Student: The target is a TetR-like C-terminal domain-containing protein from Catenibacterium sp., possibly just one domain of it: MNEFDEDMSIDFKSSLTQTLNSLKKYETFVEQACLIDGQNSLKEHMLYHCIAFDLKWHEHCIGEPLSKELKFATLYHTNASHSMVLQWILDGMKEPIDELVDNINHMRYLGLKDLLKDHSPYR

The starting binder is a nanobody: EVQLVESGGGLVQAGGSLRLSCAASGSTVSTYPMGWYRQAPGKQRVVVASIFSSGKTRYSNSVKGRFTISRDNAKNTVYLQMNSLKPEDTAVYYCWLFKGYFRDYWGQGTQVTVSS

The two are predicted to dock like this:
């Protein structure tokens, strides 16, 4: 039984779920703020923080500094996940949070399994 | 809000041992991933040891077999037991706690110096 993979997947899913629930709690503000474009916008600040977090998260999972390739792959998936969350916000937050979290987790699993190998936090 | 306070650093001779503590307030240590990072002079801060919400652990290759991360839920504290210390382990050691996106926290750091 691979308890490590299950445990790390729970940590990621619960973190993202908590974040999406917080966004939904402030739905009207978040929707309006995400219509604003440009530097220092809410959506730009969210992307920056998600990038910083995902880099640390993958480093935490593998126990080593990230290779150049893994840094790129991390940024790639962070941007994709951020874009999907932004679309969810602007569409009125209608899709169930658990479904969105599961889909993001699964896409990261498929896209990162060869780079993260035994250390992947996604299933 | 959440505060992390590291302690237990100091000067120790190579081959010696040291135990770092990270006392948390504003959050429980038992339900969140936590870790120890270190930053040597002139270098980037890098992960040393990780503990996940389940209690499972992971270590960098440079410290496997010598360092142990653990937690004491009653004291709301995470530890790093460092054995067989080498001069290369000299660094400021930081505690990190992750509650979610936009909610990660760092301690102020504690200096560990290993003399030859």

With each chain numbered sequentially, where is the site?

Tutor: It is mostly helical. The binder's CDR3 lies against target residues Phe12 to Thr19 and Met46 to Asp54, while CDR2 and the framework meet Asp11 and Lys56 to Pro65. All structures and effects here come from comparing computed interfaces, and none is measured. Each mutant builds on the incumbent, the best design so far, and is compared with it.

Student: So if I introduce p.Ser53Trp and p.Arg103Trp, does binding go down?

Tutor: Yes, it is predicted to drop. In CDR2, Trp53 packs against the target's Ile10 and Asp11 but loses serine's side-chain hydrogen bond to Asp11. In CDR3, Arg103 only grazes target Gln18, whereas Trp103 rests on Thr19 and Ser22. The added packing may not repay the lost bond, though either swap could be responsible.

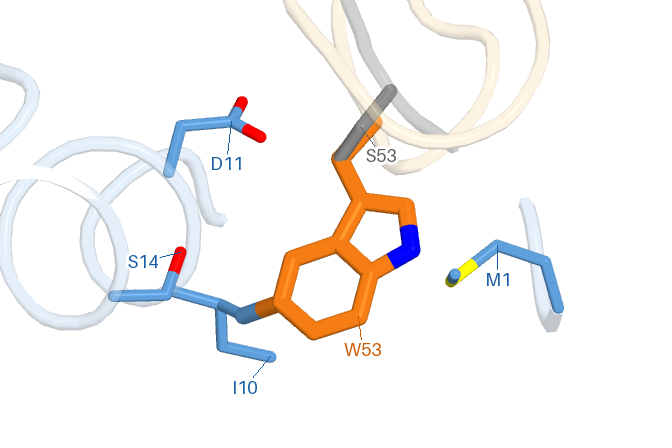
Position 53 in p.Ser53Trp near target Ile10, Asp11 and Ser14, with the old side chain gray, the new one orange and target residues blue. Here and below, any dashes link polar atoms that lie close in one sampled model; a bond that most other predictions lack is treated as absent in the text.

Student: True or false: p.Gly35Arg with p.Ser54Asn strengthens binding.

Tutor: False; predicted binding gets much weaker, and no reliable pose emerges. Gly35 in CDR1 sits close to target His60, and Ser54 in CDR2 hydrogen-bonds to target Asp7. Arginine may be too large for the existing fit, but the asparagine could also contribute.

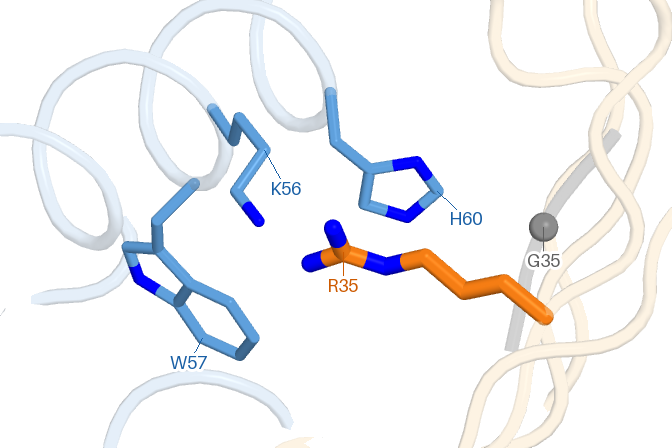
The swap p.Gly35Arg beside target Lys56, Trp57 and His60.

Student: Do p.Pro33Gln and p.Met34Tyr make a better or a worse binder?

Tutor: A worse one, in the model. Pro33 in CDR1 packs against the target's Asp11 and Trp57, while Gln33 merely brushes Asp11 and His60. Position 34 hardly reaches His60 either way, and binder Phe52 loses its contact with target Cys61. Proline's compact ring may fit better, though the tyrosine could also disturb the loop.

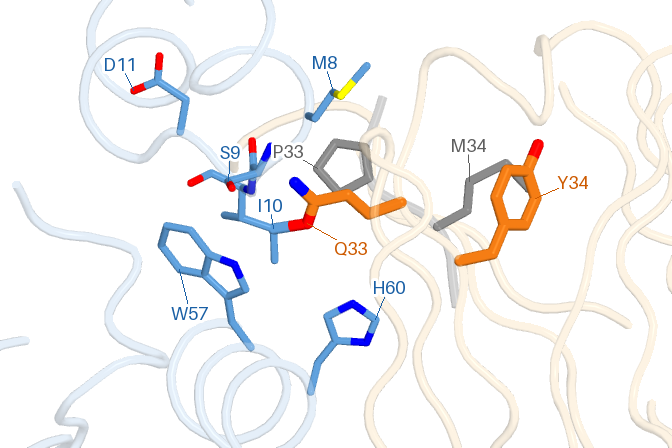
The swaps p.Pro33Gln and p.Met34Tyr near target Asp11, Trp57 and His60.

Student: Do p.Tyr101Pro and p.Arg103Ile reduce affinity?

Tutor: Yes, computed affinity falls sharply, with no trustworthy pose. Tyr101 in CDR3 nestles among the target's Phe12, Leu16, Thr19, Cys50 and Phe53 and hydrogen-bonds to Asp54. Proline cannot fill that space or make that bond. Since Arg103 has so little contact, losing the tyrosine is the likelier cause.

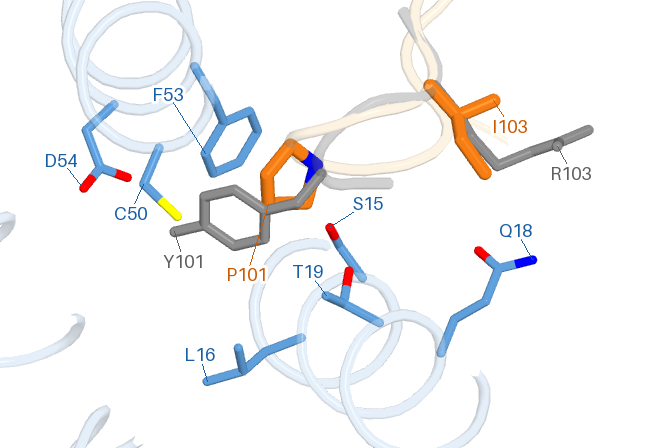
The swaps p.Tyr101Pro and p.Arg103Ile with target Leu16, Gln18, Thr19, Phe53 and Asp54.

Student: Any binding penalty from p.Arg58Tyr with p.Phe98Tyr?

Tutor: Yes, a large predicted penalty, and the placement becomes uncertain. Arg58 in CDR2 hydrogen-bonds to the target's His119 and Cys61 backbone, and Phe98 in CDR3 lies against Ser15 and Phe53. A rigid ring at 58 or an extra hydroxyl at 98 might fit poorly, but I cannot separate them.

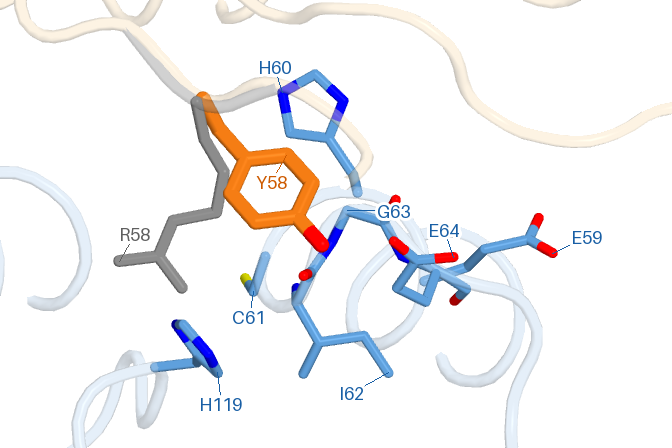
The swap p.Arg58Tyr, overlaid on the incumbent's pose, near target Cys61, Ile62 and His119.

Student: If I introduce p.Gly35Arg with p.Trp96Glu, does binding go down?

Tutor: Yes, the prediction drops, and the binder docks differently. Arg35 forms a salt bridge with target Glu59. In CDR3, Glu96 forms one with target Lys56, replacing tryptophan's packing on Lys56 and His60. So arginine can be accommodated at 35, but these charge pairs apparently do not make up for the original fit.

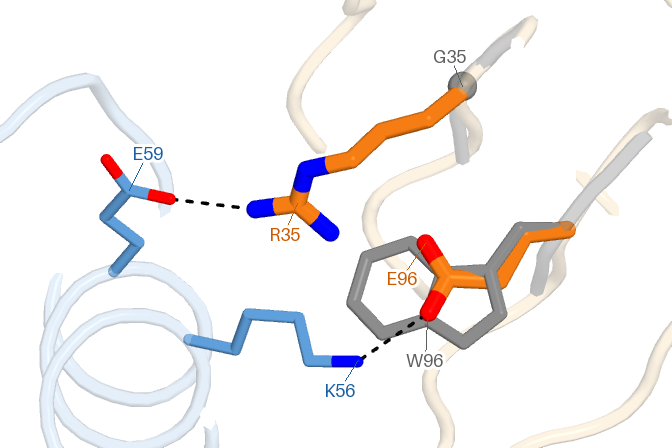
The swaps p.Trp96Glu and p.Gly35Arg with target Lys56 and Glu59, the old binder overlaid on the new pose.

Student: True or false: p.Lys99Gln with p.Gly100Ser strengthens binding.

Tutor: True, predicted binding improves, and this becomes the incumbent. In CDR3, Ser100 packs against target Ser15, which glycine only skims. Gln99, like the lysine, makes little contact. Elsewhere, binder Tyr101 gains a hydrogen bond to target Arg108, and binder Val47 and Arg58 gain bonds too. Serine may both fill a gap and steady the loop, although this pair does not isolate it.

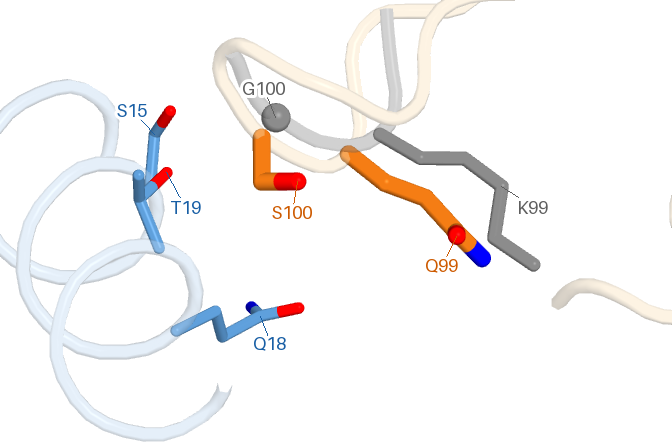
The swaps p.Gly100Ser and p.Lys99Gln beside target Ser15, Gln18 and Thr19.

Student: Is the binder better or worse with p.Phe52Ile and p.Tyr101Pro?

Tutor: Far worse by prediction, with no dependable pose. Phe52 in CDR2 sits against the target's Met8, Trp57, His60 and Cys61, and Tyr101 occupies the pocket by Asp54. Removing both aromatic rings probably weakens separate patches at once.

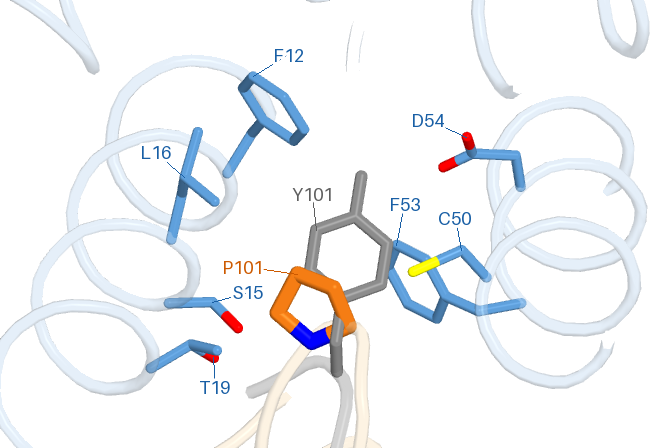
The swap p.Tyr101Pro among target Phe12, Leu16, Cys50, Phe53 and Asp54.

Student: Do p.Ile51His and p.Arg58Leu reduce affinity?

Tutor: Yes, modelled affinity decreases. Position 51 in CDR2 scarcely meets target His60 before or after. Leu58 packs against target Ile62 but gives up arginine's hydrogen bonds to His119 and the backbones of Cys61 and Asp118. That loss may matter, or histidine may unsettle the binder's own packing.

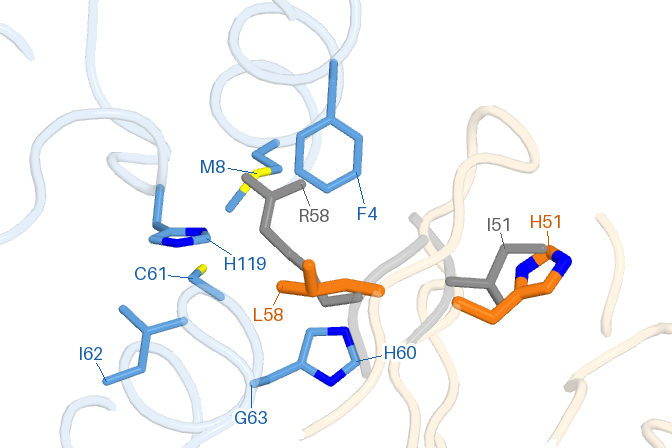
The swaps p.Arg58Leu and p.Ile51His near target His60, Cys61, Ile62 and His119.

Student: Any penalty from p.Arg58Gln alone?

Tutor: None; it's a predicted bonus, and the new incumbent. Gln58 packs against target Ile62, as leucine does, yet keeps a hydrogen bond to His119. Arginine's bonds to the target backbone thus seem dispensable, and combining the Ile62 contact with a polar tip may be what helps.

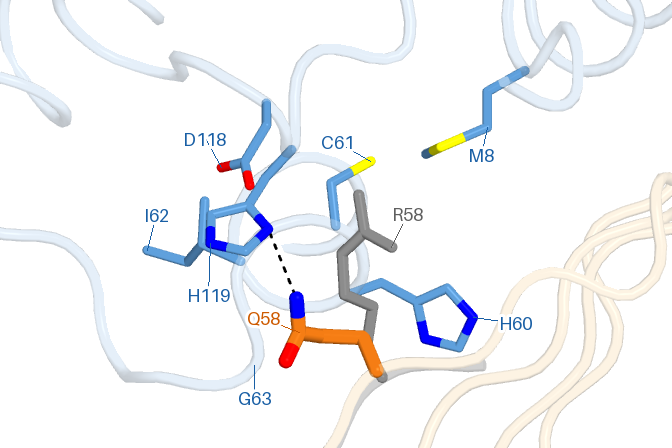
The swap p.Arg58Gln near target Cys61, Ile62, Asp118 and His119.

Student: So if I introduce p.Phe98Asp and p.Ser100Gly, does binding go down?

Tutor: Yes, steeply in the model. Phe98 packs against the target's Ser15, Phe53 and Trp57, while Asp98 keeps only Phe53. Gly100 loosens the contact with Ser15, and binder Trp96 comes away from Phe53. A carboxylate probably suits this aromatic patch poorly, but the glycine may share the blame.

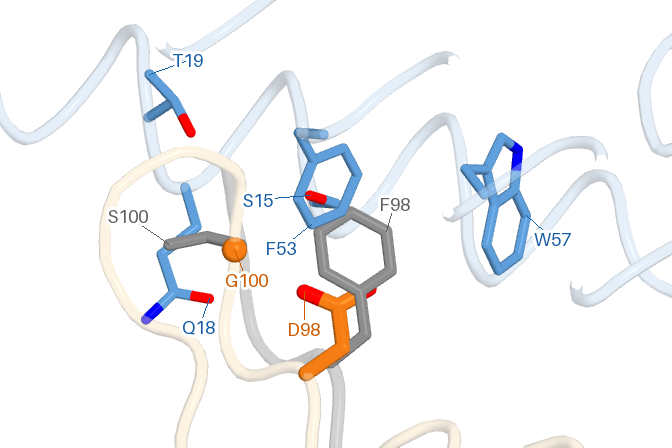
The swaps p.Phe98Asp and p.Ser100Gly with target Ser15, Gln18, Phe53 and Trp57.

Student: True or false: p.Gly35Ser with p.Asp104Glu strengthens binding.

Tutor: True, computed binding improves, so both enter the incumbent. Ser35 hydrogen-bonds to target His60, although binder Met34 and Tyr37 lose their bonds to it, with Tyr37 turning to Glu59. In CDR3, Glu104 keeps aspartate's salt bridge to target Lys56 and its packing on Phe53, and its longer side chain also hydrogen-bonds to His49. Either swap could supply the gain.

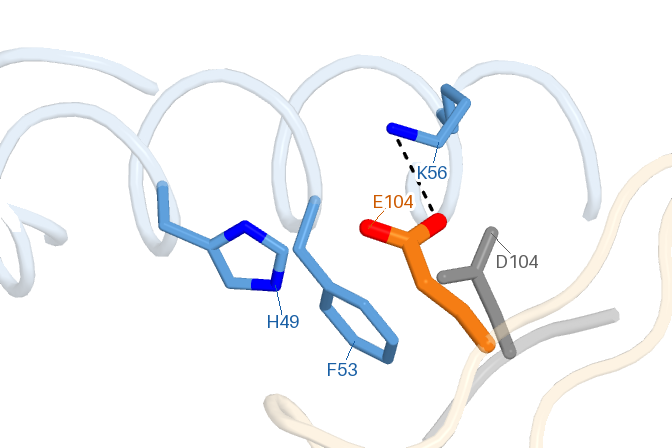
The swap p.Asp104Glu beside target His49, Phe53 and Lys56.

Student: Better or worse with p.Gln58Arg and p.Tyr101Pro?

Tutor: Much worse, as predicted, and no convincing pose remains. This undoes the favorable glutamine against target Ile62 and removes tyrosine from the pocket by Asp54. Arginine at 58 is compatible with docking in earlier designs, so proline is the stronger suspect.

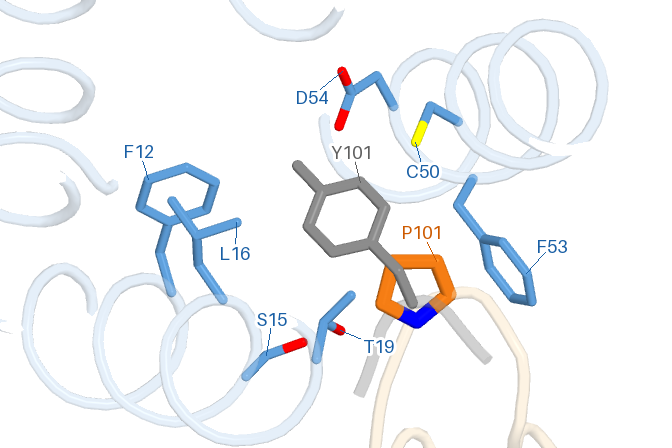
The swap p.Tyr101Pro with target Phe12, Thr19, Phe53 and Asp54.

Student: Do p.Gln58Leu and p.Tyr101His reduce affinity?

Tutor: Yes, expected affinity falls heavily, without a credible pose. Leucine cannot hydrogen-bond to target His119, though an earlier Leu58 mutant still docks. Histidine is aromatic but shorter and more polar than tyrosine, so it may neither fill the pocket nor reach Asp54.

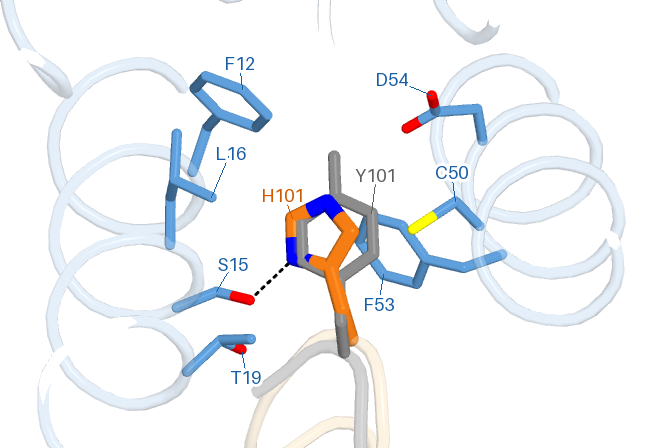
The swap p.Tyr101His among target Phe12, Leu16, Cys50, Phe53 and Asp54.

Student: Any penalty from p.Pro33Trp with p.Ser100Ile?

Tutor: Yes, a severe one in the prediction, which cannot place the binder with confidence. Pro33 rests against target Asp11, and Ser100 against Ser15 and Gln18. Both replacements are bulkier, so crowding at either spot is plausible.

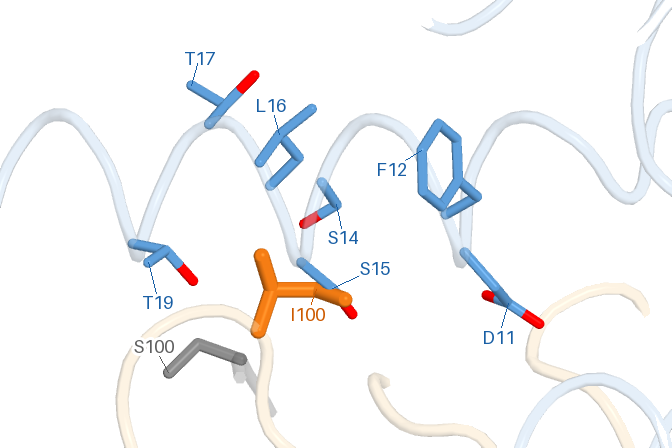
The swap p.Ser100Ile, overlaid on the incumbent's pose, near target Ser14, Ser15 and Thr19.

Student: If I introduce only p.Ser100Gly, does binding go down?

Tutor: Yes, predicted binding drops a long way. Glycine loses serine's packing against target Ser15 and Gln18. Nearby, binder Gln99 and Tyr101 lose backbone hydrogen bonds to target Gln18 and His49, and Glu104 leaves Phe53. New contacts at target His60 and Glu64 do not compensate. This isolates the serine and suggests that it helps hold CDR3 in shape.

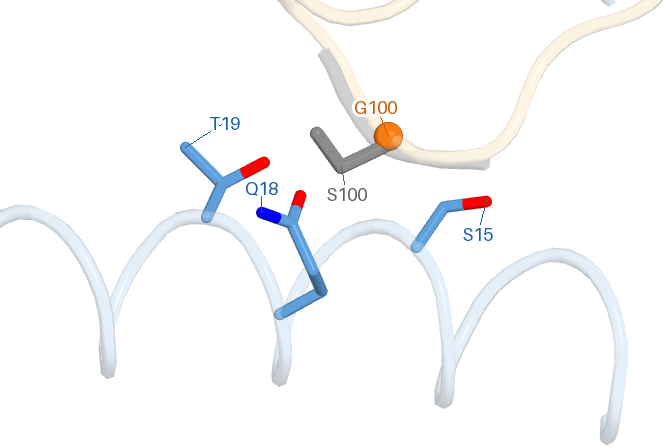
The swap p.Ser100Gly beside target Ser15, Gln18 and Thr19.

Student: Which design comes out best overall?

Tutor: The one carrying p.Gly35Ser, p.Arg58Gln, p.Lys99Gln, p.Gly100Ser and p.Asp104Glu. It has a confident modelled interface and is predicted to bind far better than the start: EVQLVESGGGLVQAGGSLRLSCAASGSTVSTYPMSWYRQAPGKQRVVVASIFSSGKTQYSNSVKGRFTISRDNAKNTVYLQMNSLKPEDTAVYYCWLFQSYFREYWGQGTQVTVSS

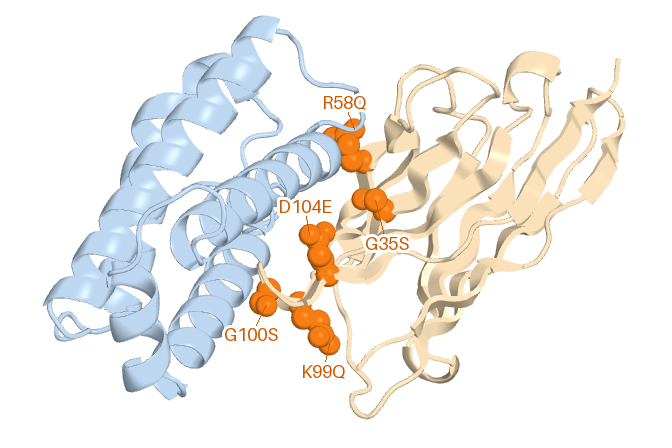
The whole final complex, with the target pale blue, the binder pale orange and side chains that differ from the start as orange spheres.

Student: What does this target want from a binder?

Tutor: The predictions favor aromatic packing surrounded by modest polar side chains. Binder Tyr101 fills the pocket lined by the target's Phe12, Leu16, Cys50 and Phe53 and bonds to Asp54. Every mutant replacing it fares far worse, though always with a second swap. Binder Phe52, Trp96 and Phe98 cover the surface around target Phe53, Lys56, Trp57 and His60. Phe102, never varied, lies against target Met46 and His49.

Around those rings, the clearest preferences are serine over glycine at binder position 100, against target Ser15, and glutamine over arginine at 58, between target Ile62 and His119. Paired swaps also support Ser35 for target His60, Glu104 for His49 and Lys56, and keeping Pro33 and Ser53 beside Asp11.

The predictions argue against adding bulk at binder positions 33, 35, 53 and 100, trading the interface rings for smaller or charged side chains, and stripping position 100 back to glycine.